Q: The target is a STAS/SEC14 domain-containing protein from Verrucomicrobiota.

Target sequence: MPVQIQYQPHDIYVLRFSGILKRSEFAAEQSALARQIDTGSKPRLLVILENFEGWERGADWNDLDFLISHGGKIHKIAIIAEPRWETLALAFAGAGVRRAPVNFFPPNELEQARSWLAE

Starting minibinder: MIYDIKIKDPNSPKAFDEEAKKLVEEAEDKRVEFILDFADGTKLKVIVFYNEIDGGFFLAPVEIIN

All structures and effects on binding here are computed, not measured. What does the first trial, V62->K in the binder's fourth strand, do?

A: Predicted binding stays about the same, so V62 remains. Valine and lysine both hydrogen-bond to target W61 backbone to backbone, which probably explains why the side chain matters little.

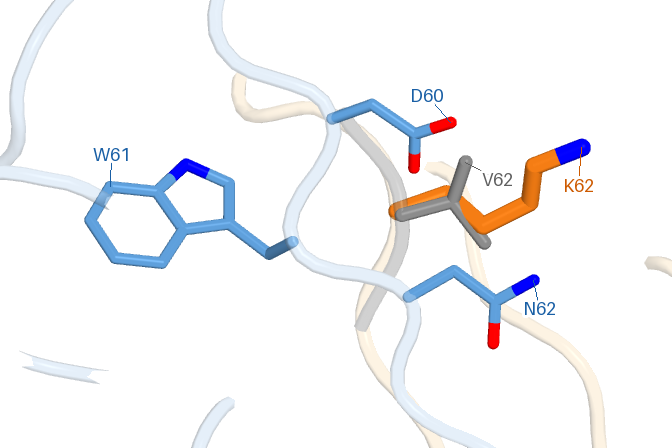
V62->K beside target D60, W61 and N62, with the old side chain gray, the new one orange and target residues blue. Dashes in these pictures mark polar contacts in a single prediction; the description keeps to bonds found in a majority of the models.

Q: What about its neighbour, P61->R?

A: The modelled interaction gets much weaker, and the change is dropped. Proline rests against target W61 and F92 and forms a backbone hydrogen bond with N62. The arginine variant cannot be placed reliably, suggesting that a long, charged side chain suits this aromatic patch poorly.

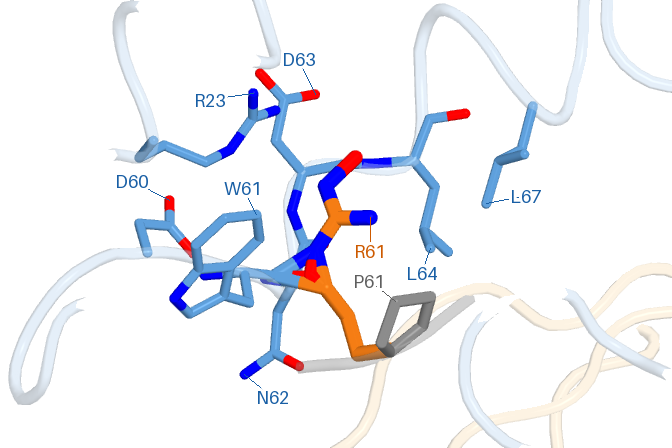
P61->R with nearby target residues, including W61, N62 and D63.

Q: And I64->Y, further along that strand?

A: It makes little difference to predicted binding, and I64 stays. Isoleucine touches target W55 and R57, while tyrosine meets W55, W61 and F92. The site appears to accept an aromatic ring without rewarding it.

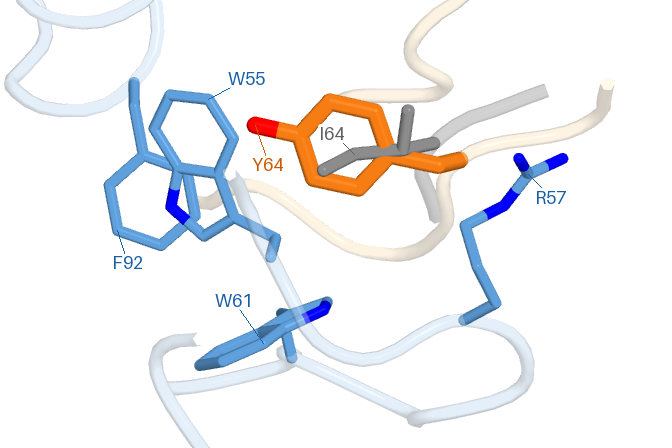
I64->Y among target W55, R57, W61 and F92.

Q: How does L44->M in the third strand fare?

A: It is predicted to strengthen binding and gives the best design so far. Leucine lies against target L88 and A91, whereas methionine reaches A91 and F92. Binder T42 also picks up target L88, and binder I64 picks up F92. The flexible, unbranched side chain may fit this hydrophobic helix face better.

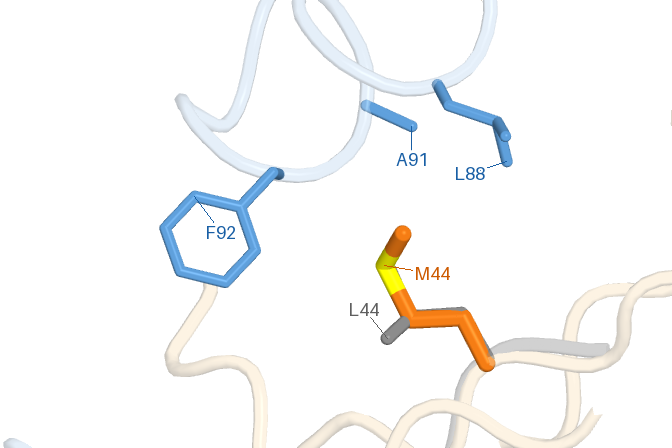
L44->M next to target L88, A91 and F92.

Q: With M44 in place, what does I64->R do?

A: It is predicted to weaken binding sharply and is set aside. Isoleucine now sits against target W55 and F92, and with arginine no dependable binding arrangement emerges. Since tyrosine is tolerated, charge is a likelier problem than size.

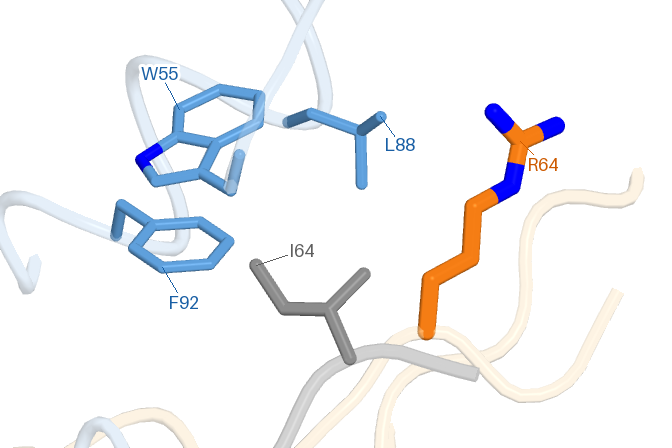
I64->R with target W55, L88 and F92.

Q: What happens with F58->Y in the fourth strand?

A: The modelled interaction holds steady, so F58 stays. Both rings lie over target L67, G71 and G72, where the glycines leave room for a flat side chain. Tyrosine adds a hydrogen bond to the G72 backbone, which may only repay the cost of taking its hydroxyl out of water.

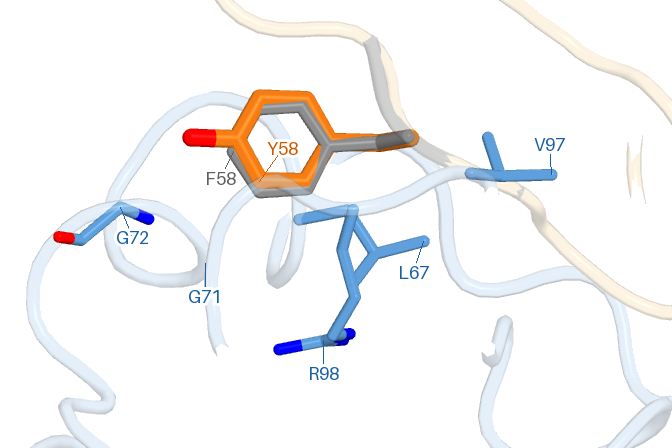
F58->Y near target L67, G71 and G72.

Q: And F38->K/D54->Q, in the second strand and a loop?

A: Together they are predicted to weaken binding greatly, and neither is kept. Binder F38 covers target T87, L88 and A91, while the backbone of binder D54 hydrogen-bonds to target R99. The variant has no trustworthy placement. Putting a charge on a largely nonpolar patch is a plausible cause, but the two changes cannot be separated.

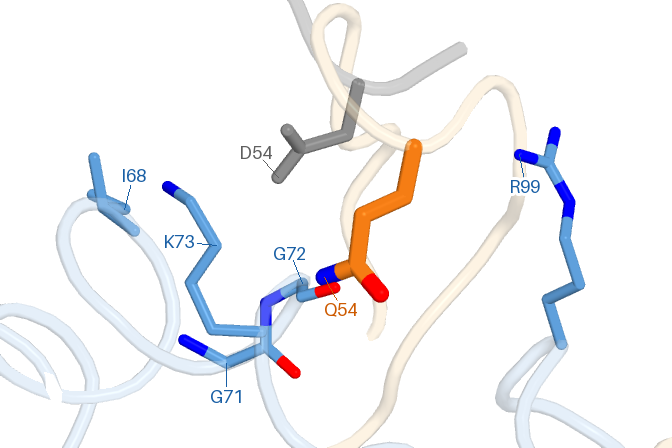
D54->Q, with the variant laid onto the earlier design's pose, near target I68, K73 and R99.

Q: What about F57->M/F58->P in the fourth strand?

A: The modelled interaction gets far weaker, so both phenylalanines remain. Binder F57 contacts target V97, and binder F58 covers L67, G71 and G72. How the variant would sit is uncertain. It loses both aromatic rings, and proline may distort the strand, though this trial cannot apportion the blame.

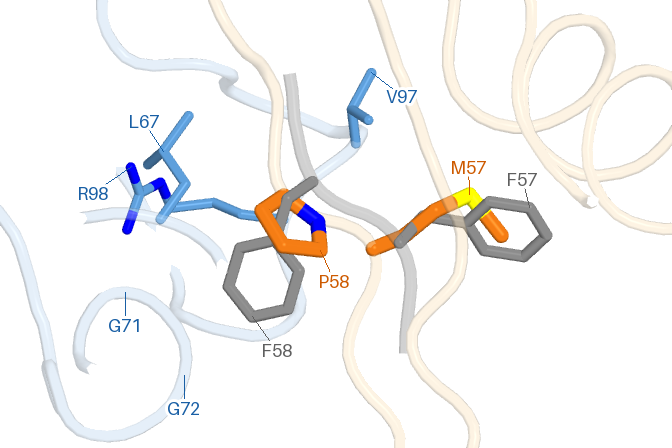
F57->M/F58->P with target L67, G71, G72, V97 and R98.

Q: How does N11->H in the first helix do?

A: Predicted binding is essentially unchanged, and N11 stays. Asparagine only grazes target E86 and T87, and histidine makes no lasting contact, so the position seems peripheral.

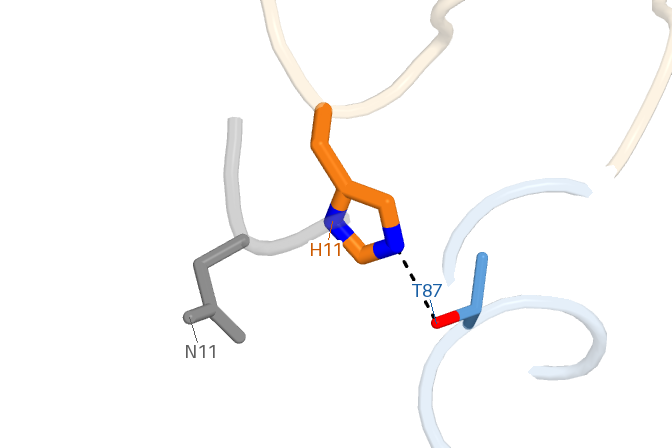
N11->H near target T87, with the old binder laid onto the new pose.

Q: What does P61->R do now that the binder carries M44?

A: Again it is predicted to weaken binding severely, and proline stays. Its contacts with target W61, F92 and N62 give way to an unreliable placement. The repeat supports the idea that this spot favors proline's compact, rigid ring over arginine.

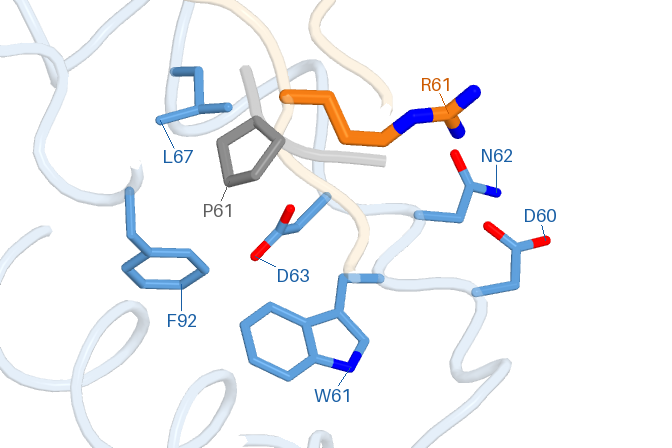
P61->R among target residues including W61, N62 and F92.

Q: And R31->M/I65->Y, in the second and fourth strands?

A: The modelled interaction gets stronger, and both changes join the best design so far. Arginine only brushes target L64 and I68, whereas methionine settles against L64, a natural partner for a nonpolar side chain. Binder I65 has no consistent contact, and tyrosine just reaches target R57. Either change, or both, could be responsible.

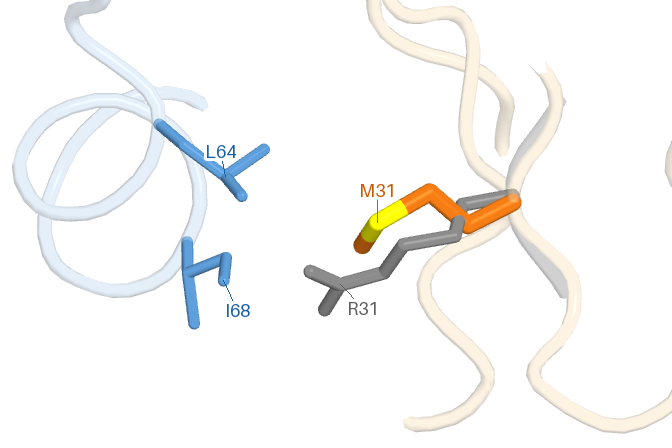
R31->M beside target L64 and I68.

Q: What does F58->P do alone?

A: It is predicted to weaken binding substantially and is discarded. In this design phenylalanine covers target G71 and G72, while proline touches only L67. Binder G55 also loses its backbone hydrogen bond to target R99, and binder A60 loses contact with target L64. Proline lacks both the broad ring and the backbone NH shared by phenylalanine and tyrosine, so it may unsettle the strand.

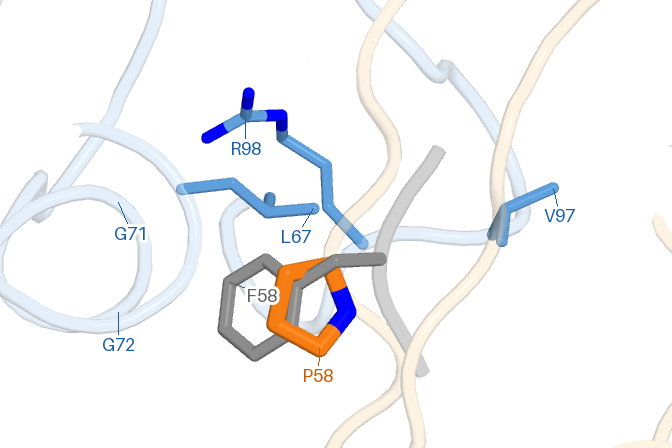
F58->P with target L67, G71, G72, V97 and R98.

Q: How about L36->I/G55->D, in the second and fourth strands?

A: Modelled binding comes out about level, so neither is carried forward. Binder L36 skims target A91, and isoleucine has no stable contact. Aspartate keeps glycine's backbone hydrogen bond to target R99 and adds a salt bridge with it. Water may screen that attraction, or the two changes may offset each other.

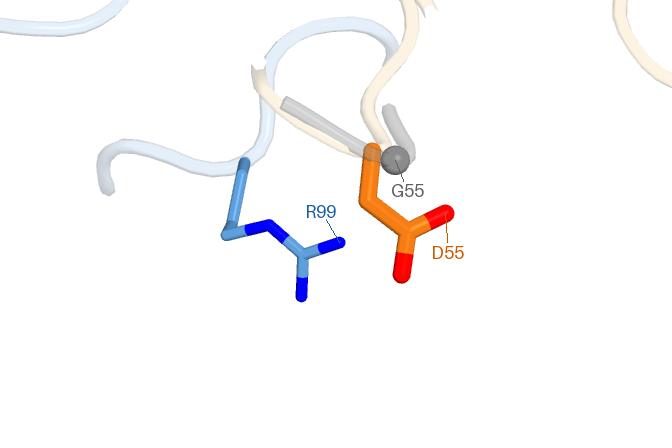
G55->D next to target R99.

Q: What comes of I64->L in the binder?

A: There is no real shift in predicted binding, and isoleucine stays. Leucine keeps the contacts with target W55 and F92 and adds W61. Isoleucine, leucine and tyrosine all serve here while arginine does not, which points to a need for uncharged bulk more than an exact shape.

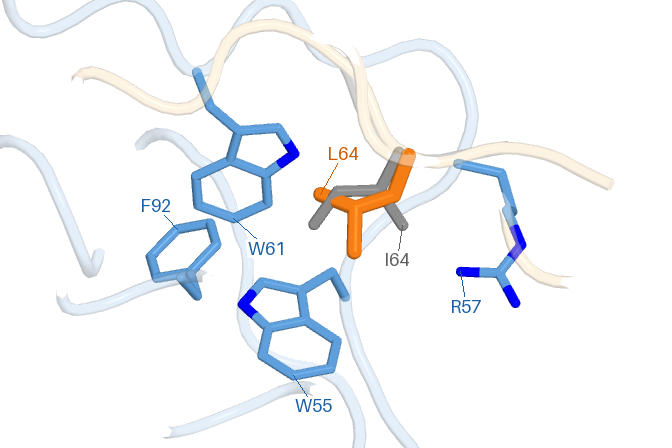
I64->L among target W55, R57, W61 and F92.

Q: And P13->L in the first helix?

A: The modelled interaction gets much stronger, making this the best design so far. Proline touches target A95, whereas leucine lies against L90 and A91. Binder D17 gains contact with target G96 and V97, and binder P10 trades a backbone hydrogen bond to target T87 for contact with E86. Leucine probably covers the hydrophobic surface more fully, and removing proline may also help the helix settle.

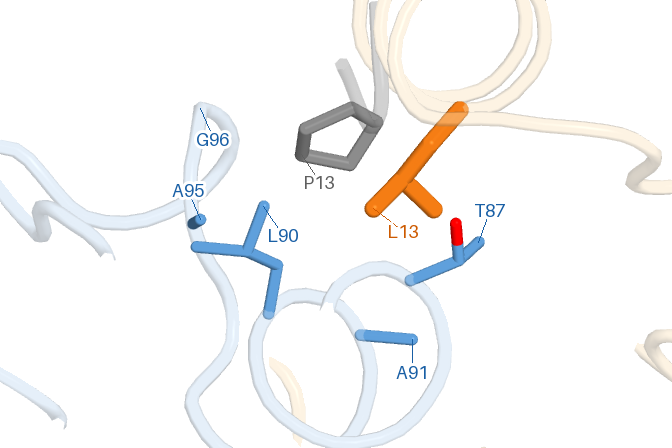
P13->L with target T87, L90, A91, A95 and G96.

Q: What about D17->A, a turn along the same helix?

A: This is predicted to strengthen binding, and it is kept. Alanine touches the same target residues as aspartate, G96 and V97, while binder P10 gains target L90. The likely benefit is that a charged group no longer has to shed water beside a nonpolar stretch of loop.

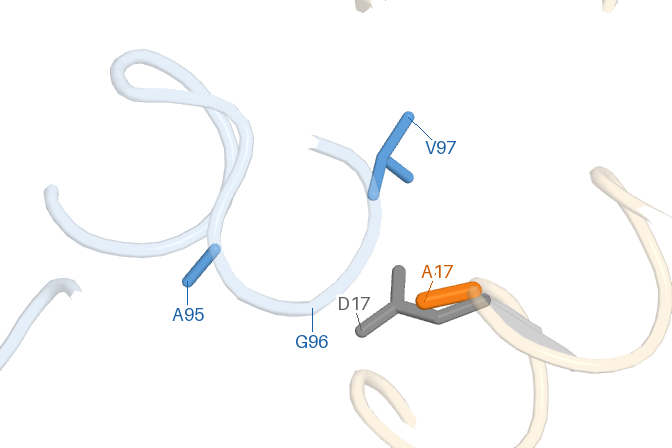
D17->A beside target A95, G96 and V97.

Q: How does P10->D, also in that helix, fare?

A: Predicted binding barely moves, so P10 stays. Proline rests on target E86 and L90. Aspartate gives up L90 and hydrogen-bonds to T87, but brings its negative charge close to E86. These effects may cancel.

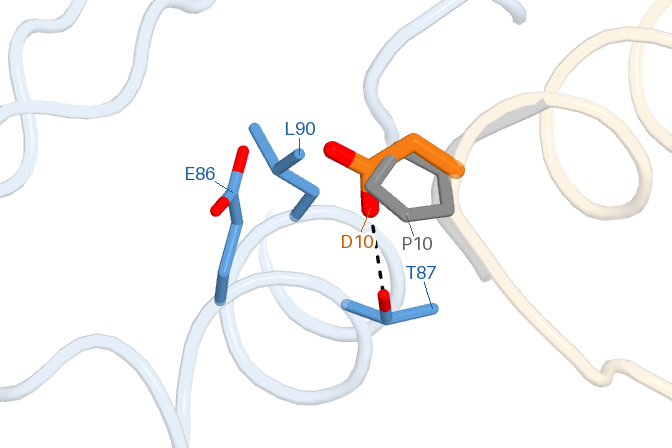
P10->D near target E86, T87 and L90.

Q: Which design is best overall?

A: It carries P13->L/D17->A/R31->M/L44->M/I65->Y. It is predicted to bind much more strongly than the start, and its interface is modelled with confidence.

Final sequence: MIYDIKIKDPNSLKAFAEEAKKLVEEAEDKMVEFILDFADGTKMKVIVFYNEIDGGFFLAPVEIYN

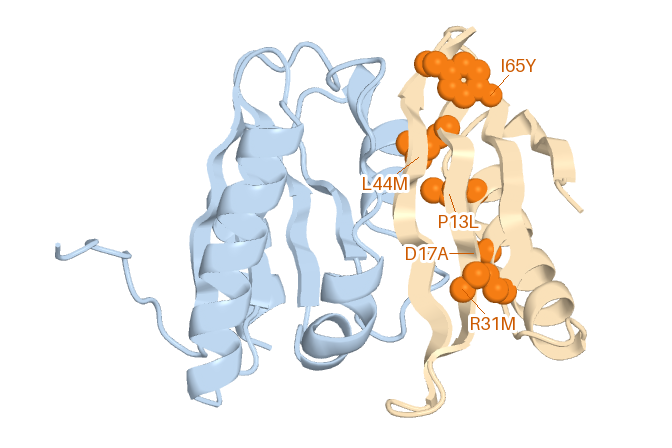
The whole final complex, with the target pale blue, the binder pale orange and side chains that differ from the start as orange spheres.

Q: So what does this target want from a binder?

A: The predictions favor nonpolar coverage of the target's T87 to F92 helix, through binder L13, M44 and probably F38, and a small, neutral residue at binder position 17 against target G96 and V97. On the binder's fourth strand, they favor an aromatic ring at 58 over target G71 and G72, proline at 61, and uncharged bulk at 64 near target W55 and F92. Backbone hydrogen bonds tie that strand to target W61, N62 and R99. Binder M31 and Y65 are supported only as a pair.

The changes to avoid are arginine at binder 61 or 64, proline at 58, and the combination F38->K/D54->Q. Variants that add a hydrogen bond or salt bridge show no clear predicted gain, so the predictions favor fitting the hydrophobic surface first.